The binder covers a patch of ribosomal silencing factor RsfS, from Thermoleophilaceae, where strands, loops and helices meet. This surface mixes aromatic and aliphatic side chains with charged ones, and the binder, a 79-residue miniprotein, lays its third and fourth helices against it.

Target sequence: MTPRELPKATGAPARPEAPAGDAASPTSRGEQLAERIARIALEKKAEDVLILDLRSLVGFTDFFVLASGRSDRQARAVAEAVREQLKAAGVVPARVEGERDARWILLDYLDCVVHVFTPEAREYYRLEHLWAEAPVRRFD

Starting binder: MEEEEEAILERILKLLDPESYSENQKKIKEYLLEVAKESPSIFKRIIRLLVTQAIENPDRDYSRFVHLLIFELMKSRFQ

Co-folded model of the target and the binder:
Amino acid sequence: MTPRELPKATGAPARPEAPAGDAASPTSRGEQLAERIARIALEKKAEDVLILDLRSLVGFTDFFVLASGRSDRQARAVAEAVREQLKAAGVVPARVEGERDARWILLDYLDCVVHVFTPEAREYYRLEHLWAEAPVRRFD
Amino acid sequence: MEEEEEAILERILKLLDPESYSENQKKIKEYLLEVAKESPSIFKRIIRLLVTQAIENPDRDYSRFVHLLIFELMKSRFQ
């Protein structure tokens, strides 16, 4: 995996709007967030980590990050690590769903939505197939 | 069967009207959860309809509501 450098916080001049749907564009804020989340999931030993690029498909988010834990306990641990590490950086989710049974946990960070599954739920739902037109990037 | 499913889908589209959905979110969710249980066929068609609506209407609040409906419906089936 090749981590991407976060954008600098210094004041930059105003920029024209980036072209929509260009997955080869320079790393955006939402893309950097998705990559950071994918790294956290891998550090917690999540499997089948994917980023889906939804920027050209939908208006509610830019990226999905999908990850699987080996059990409901590990899926919960992955989601907790994401929440804790992002909170330390001042980023909190707008919505959290599914933590109680931990078979499919959703963390909505607006620019990115995180989906953490148990293996059975990942196979049953096949969420990435619902959004099959999205470019997919694997992490391992 | 096929005719009944079309009527259900047409009703769902009317409920998901971008101009009025926000006032009826709970009602829409309750209706979808009820009708999606009628068969595996209507469930799959409802999910496909919702994905299409999220793509075709890029308004952030509308597509976000539709995405949450997809999540709720799919989660209700894994028991």

All structures and binding effects here are computed estimates, not measurements. Each candidate is built on, and compared with, the best design so far, called the parent.

## Candidate 1: R64I

If the binder carried R64I, would its binding get stronger? No, it is predicted to weaken instead. The binder's R64, on helix 4, forms a salt bridge with the target's D108. Isoleucine rests against the target's F60 but cannot pair with a charge. The binder's S63 and K75 also lose hydrogen bonds to the target's backbone, so the cost probably extends beyond the salt bridge.

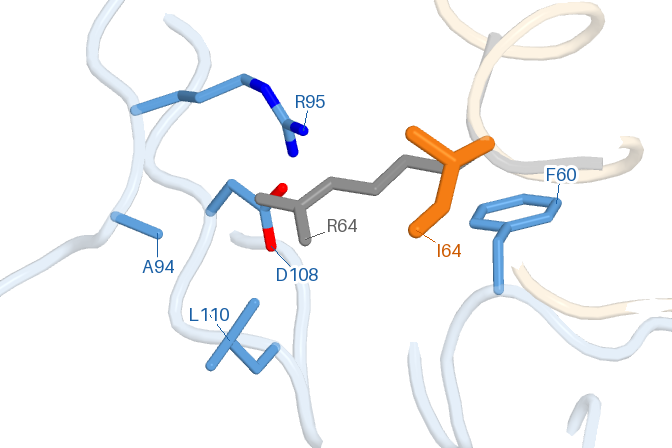
R64I near the target's F60, R95 and D108, with the old side chain gray, the new one orange and target residues blue. Throughout, dashed lines are the polar contacts of just the one model drawn; the discussion ignores those that don't recur across predictions.

## Candidate 2: F78Y

Is the F78Y variant a weaker or stronger partner for the target? Stronger, the prediction suggests. At the end of helix 4, phenylalanine lies against the target's R103, E120, A121, Y124 and Y125. Tyrosine keeps R103, Y124 and Y125 and gains no hydrogen bond, so the contacts do not explain the improvement. F78Y joins the parent.

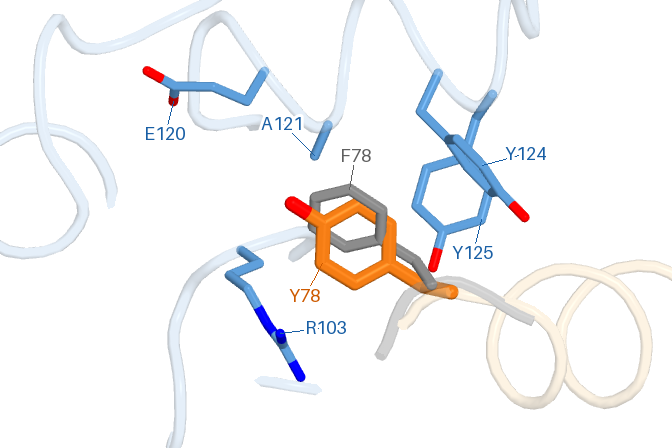
F78Y beside the target's R103, E120, A121, Y124 and Y125.

## Candidate 3: L68Y

Does the L68Y variant lose affinity for the target? No, it is predicted to gain affinity. Leucine, midway along helix 4, touches only the target's R95. Tyrosine also reaches L106 and hydrogen-bonds to D108. A ring tipped with a hydroxyl seems well suited to strands that set a nonpolar side chain beside an acid. L68Y is carried forward.

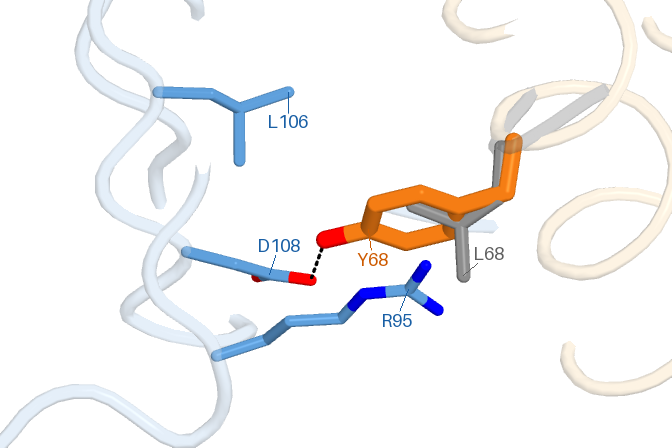
L68Y with the target's R95, L106 and D108.

## Candidate 4: A54N/R60F/H67N/K75L

Does the A54N/R60F/H67N/K75L variant hold on to the target more tightly? Seemingly not; its predicted grip loosens drastically. In the parent, the binder's A54 grazes the target, R60 meets the target's G59, H67 lies against F60, and K75 pairs with D101 while resting on W104. The variant cannot be placed reliably on the target, so its contacts are unknown and no single substitution can be blamed.

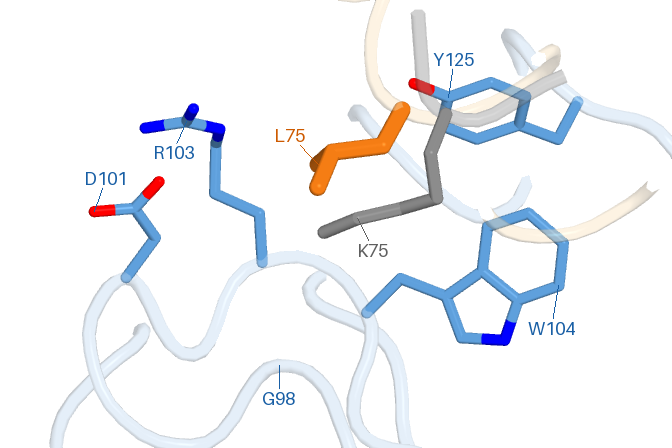
K75L with the target's D101, R103, W104 and Y125.

## Candidate 5: I55K

Is complex formation favoured or disfavoured by I55K? Neither; it is computed to be essentially unaffected. In this parent, I55 on helix 3 only brushes the target's L57, V58 and W131. Lysine lies along W131 and forms a salt bridge with E133, while the binder's I70 loses touch with W131. The gains and the loss may cancel, and isoleucine stays.

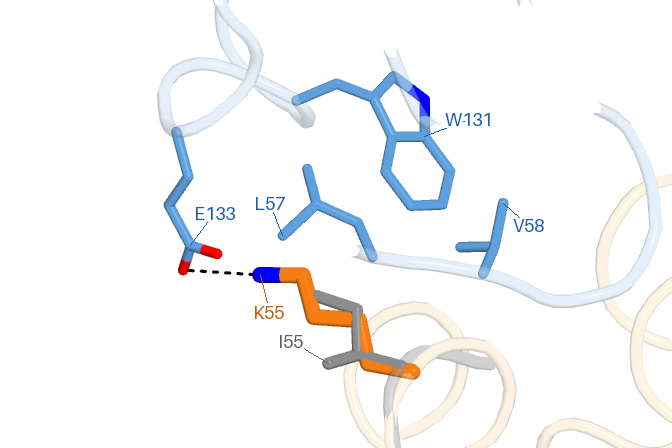
I55K near the target's L57, V58, W131 and E133.

## Candidate 6: M74L

Would M74L make binding stronger? No, it is expected to weaken. Methionine on helix 4 spans the target's W104, Y125 and L130, whereas the shorter, branched leucine reaches only the first two. The binder's V51 also loses L130, and its K75 loses the salt bridge to D101. In this parent, methionine's reach seems to help seat the binder.

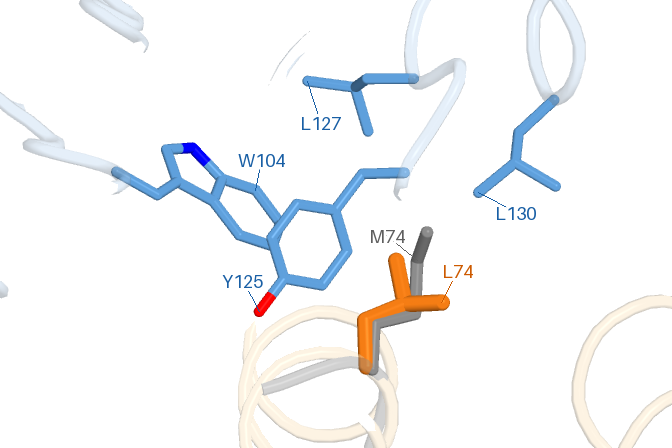
M74L among the target's W104, Y125, L127 and L130, with the old binder laid onto the new pose.

## Candidate 7: P58K/F71V/M74L/K75R

Does P58K/F71V/M74L/K75R make a weaker or stronger partner? Stronger, according to the prediction. In the loop before helix 4, proline hardly meets the target, but lysine lies against the target's L57 and V58. V71 keeps phenylalanine's contacts with W104 and L106 and gives up E97. R75 pairs with E97 in place of D101 and hydrogen-bonds to the backbone of W104. L74 again falls short of L130, while the binder's A54 gains W131.

M74L was unfavourable alone, so the other substitutions apparently offset its cost or change its surroundings, though none can be credited individually. All four enter the parent.

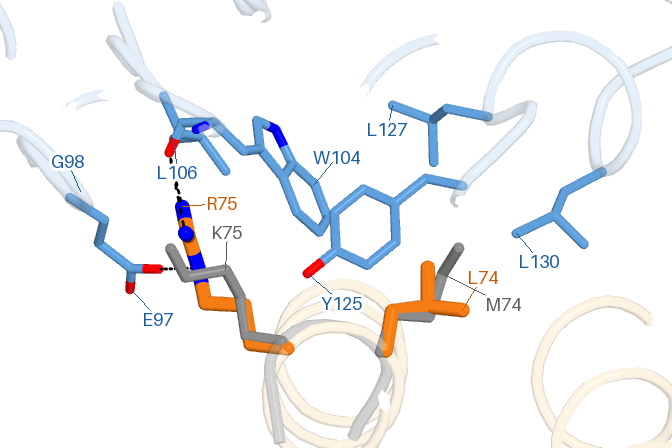
K75R and M74L with the target's E97, W104, L106, Y125 and L130.

## Candidate 8: R75Y

Does the R75Y variant lose affinity? No, predicted affinity is preserved. Tyrosine gives up the salt bridge to the target's E97 but lies against E97, G98 and W104 and keeps the hydrogen bond to the W104 backbone. Elsewhere, the binder's E72 pairs with the target's R95, and V71 loses W104. A positive charge at 75 thus looks replaceable, but without a gain the parent keeps arginine.

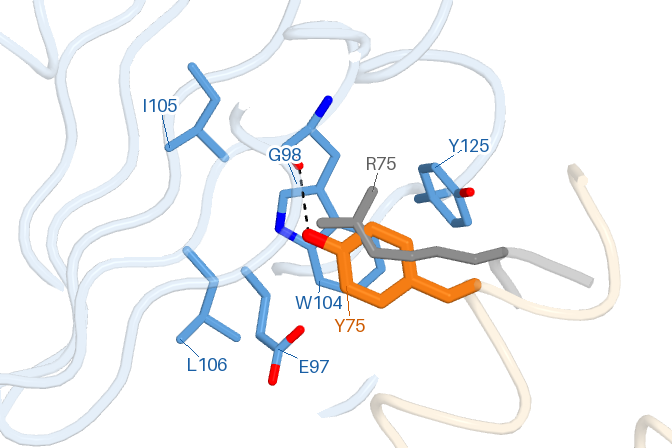
R75Y beside the target's E97, G98 and W104.

## Candidate 9: H67F/V71I/Y78W/Q79N

Does the H67F/V71I/Y78W/Q79N variant hold on more tightly? Seemingly not; its modelled grip stays similar. F67 extends beyond the target's F60 to F64, L106 and V113, and W78 adds E120 and A121. I71 touches the same residues as valine, N79 loses a marginal contact with R103, and the binder's A54 leaves W131. Broader contact does not necessarily improve a design, and this set is not kept.

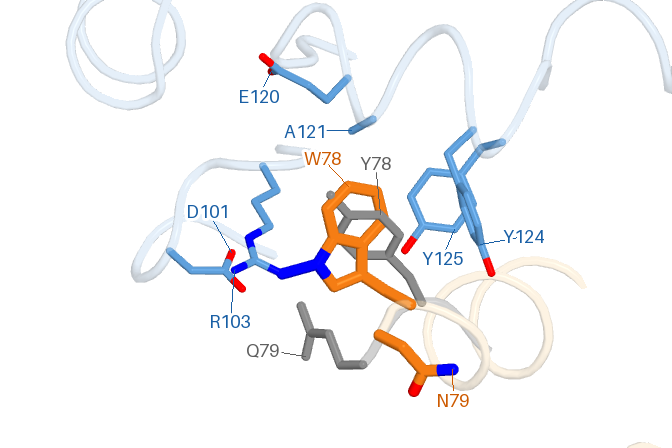
Y78W and Q79N near the target's R103, E120, A121, Y124 and Y125.

## Candidate 10: I70T/V71A/L74M/Y78H

Is complex formation favoured or disfavoured by I70T/V71A/L74M/Y78H? Strongly disfavoured, in the prediction. T70 loses isoleucine's contact with the target's W131, and A71 no longer reaches L106. The binder's A54 and K58 also lose W131 and V58, respectively. M74 regains L130 and H78 hydrogen-bonds to R103, yet the design still suffers. Shrinking two nonpolar side chains at the middle of the interface is a plausible cause, though neither is tested alone.

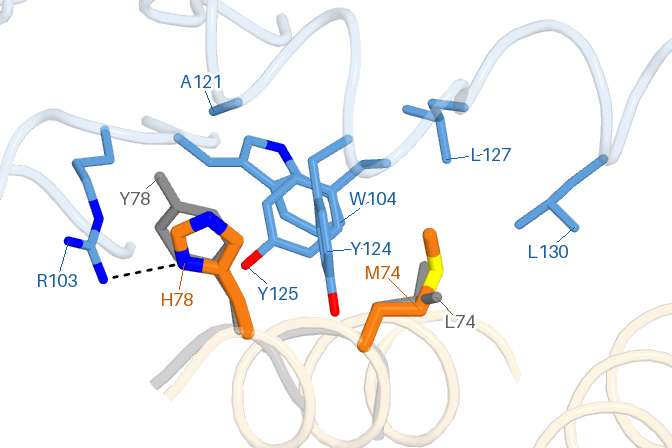
Y78H and L74M with the target's R103, W104, Y124, Y125 and L130.

## Candidate 11: Y78H

If the binder carried only Y78H, would binding get stronger? No, it is predicted to stay about the same. Histidine keeps tyrosine's contacts with the target's R103, Y124 and Y125, and its added hydrogen bond to R103 brings no evident benefit. Tyrosine stays, and the previous candidate's decline more likely involves its other substitutions.

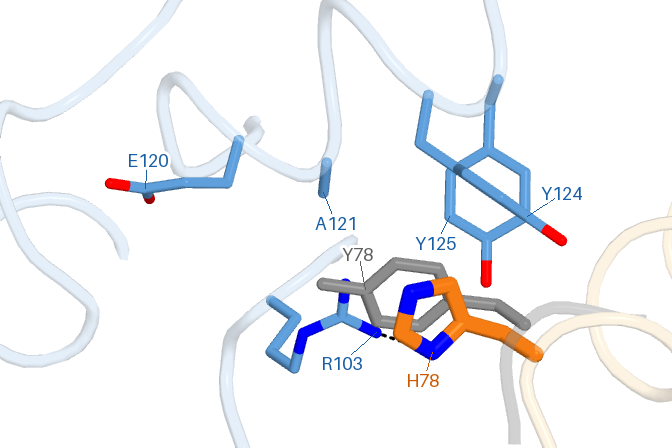
Y78H beside the target's R103, Y124 and Y125.

## Candidate 12: I55L

Is the I55L variant a weaker or stronger partner? Apparently neither, as modelled. Isoleucine rests on the target's L57 in this parent, and leucine touches W131 as well. As with lysine earlier, reaching W131 from here brings no net gain, which suggests a tolerant position. The parent is unchanged.

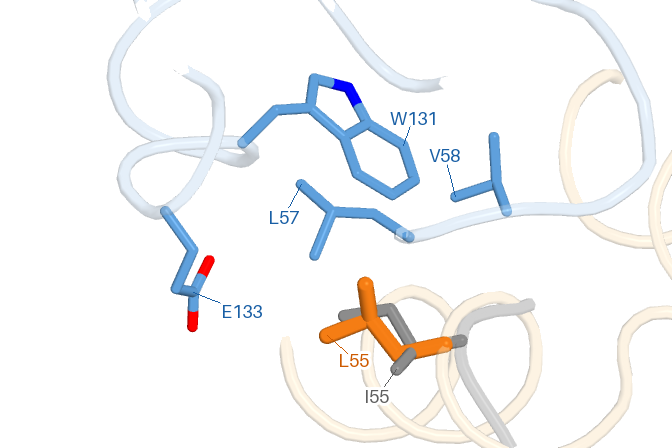
I55L near the target's L57, V58 and W131.

## Candidate 13: S63M

Does the S63M variant lose affinity? Yes, a great deal of predicted affinity is lost. The binder's S63, early in helix 4, sits against the target's F60 and hydrogen-bonds to its backbone. Methionine touches G59 and F60 but has no hydroxyl to make that bond. The binder's K58 also loses L57 and V58, and I70 loses W131, so the bulkier side chain probably pushes this part of the binder out of place.

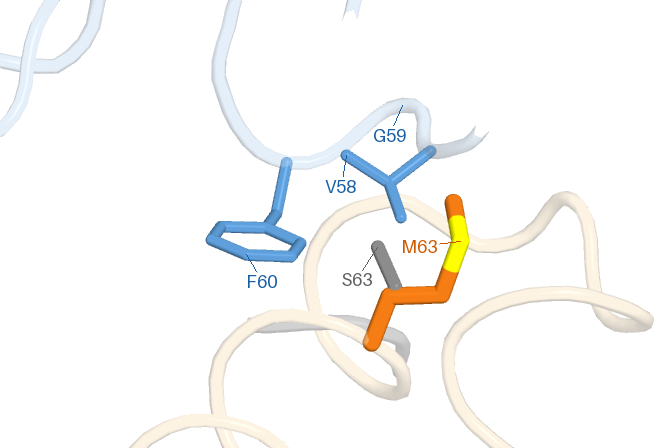
S63M against the target's V58, G59 and F60.

## Candidate 14: Y78M

Does the Y78M variant hold on more tightly? Seemingly not; the computed grip is similar. Methionine trades the target's R103 for A121 and still lies against Y124 and Y125. Every residue tried at 78 touches these two tyrosines, and a ring does not appear necessary for the job. The parent retains Y78.

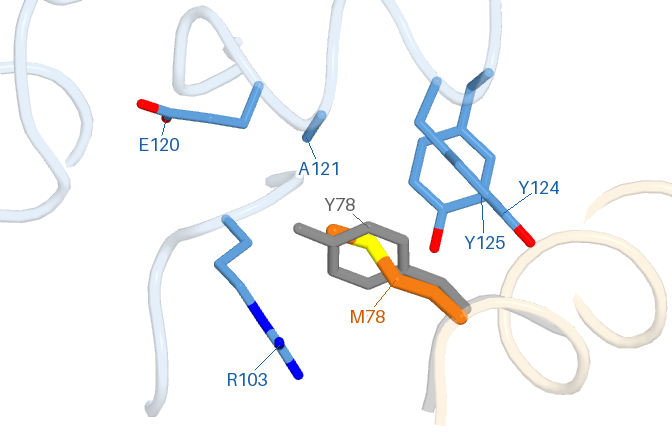
Y78M with the target's R103, A121, Y124 and Y125.

## Candidate 15: R60L

Does R60L favour or disfavour complex formation? Neither; no real change is predicted. The binder's R60, at the start of helix 4, only skims the target's G59, F60, L110 and D111. Leucine settles against F60, but that contact is apparently worth little, and arginine remains.

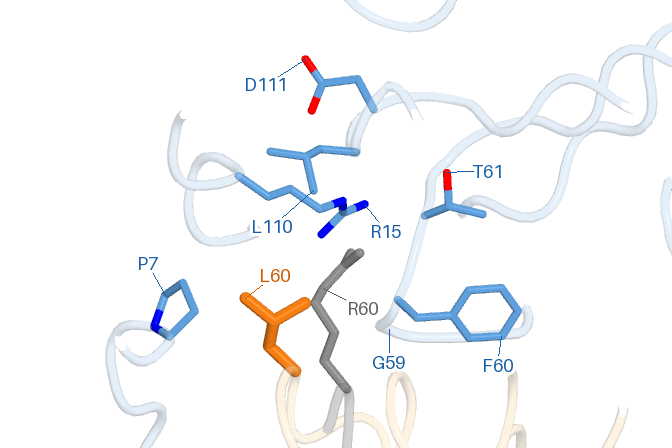
R60L near the target's G59, F60, L110 and D111.

## Candidate 16: I55F/Y68H/L74K/Q79M

If the binder carried I55F/Y68H/L74K/Q79M, would binding get stronger? No, it is expected to weaken sharply. H68 hydrogen-bonds to the target's R95 but loses tyrosine's bond to D108 and its contacts with E97 and L106. K74 reaches L130 and bonds to the Y125 backbone, but brings a charge among largely nonpolar side chains. F55 adds V58 and W131, while M79, like glutamine, scarcely meets R103. The changes at 68 and 74 are the likeliest causes, though their effects cannot be separated from the rest.

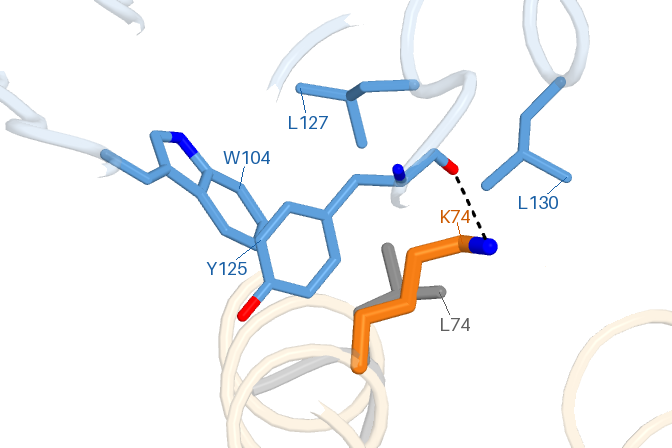
L74K among the target's W104, Y125, L127 and L130.

## Candidate 17: R60K

Is the R60K variant a weaker or stronger partner? Neither, the prediction indicates. Lysine keeps the charge and, like arginine, makes only glancing contact with the target's G59 and F60. Together with R60L, this suggests that the binder's position 60 contributes little. The parent stands.

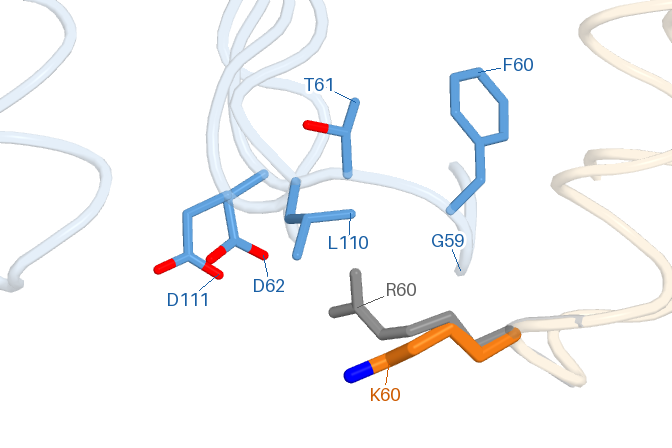
R60K near the target's G59, F60, L110 and D111.

## What RsfS wants from a binder

The best design is candidate 7, which carries P58K/L68Y/F71V/M74L/K75R/F78Y. It has a confidently modelled interface and is predicted to bind far better than the starting binder.

Final sequence: MEEEEEAILERILKLLDPESYSENQKKIKEYLLEVAKESPSIFKRIIRLLVTQAIENKDRDYSRFVHYLIVELLRSRYQ

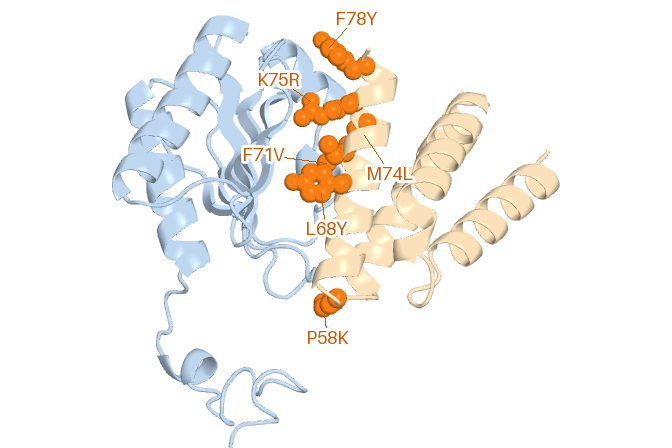
The final complex, with the target pale blue, the binder pale orange and side chains that differ from the start as orange spheres.

Helix 4 carries most of the interface. The predictions favor a small hydrogen-bonding serine at 63 against the target's F60 backbone, arginine at 64 to pair with D108, and tyrosine at 68 to cover R95 and L106 while bonding to D108. They appear to favor nonpolar side chains at 70, 71 and 74 against the target's W131, L106, W104 and Y125, although leucine at 74 helps form a better design only in company with other substitutions. On helix 3, the binder's I47, V51 and A54 extend this nonpolar cover over L130 and W131.

Position 75 accepts arginine or tyrosine, both of which reach the target's W104 backbone. Position 78 needs to cover Y124 and Y125, with tyrosine preferred to phenylalanine and histidine or methionine about as good as tyrosine. Positions 55 and 60 tolerate each single substitution tried.

The predictions argue against bulk at 63 and against giving up the salt bridge at 64. Less certainly, because the evidence comes from combined substitutions, they also argue against shrinking 70 and 71 together, shortening 68 or placing a charge at 74.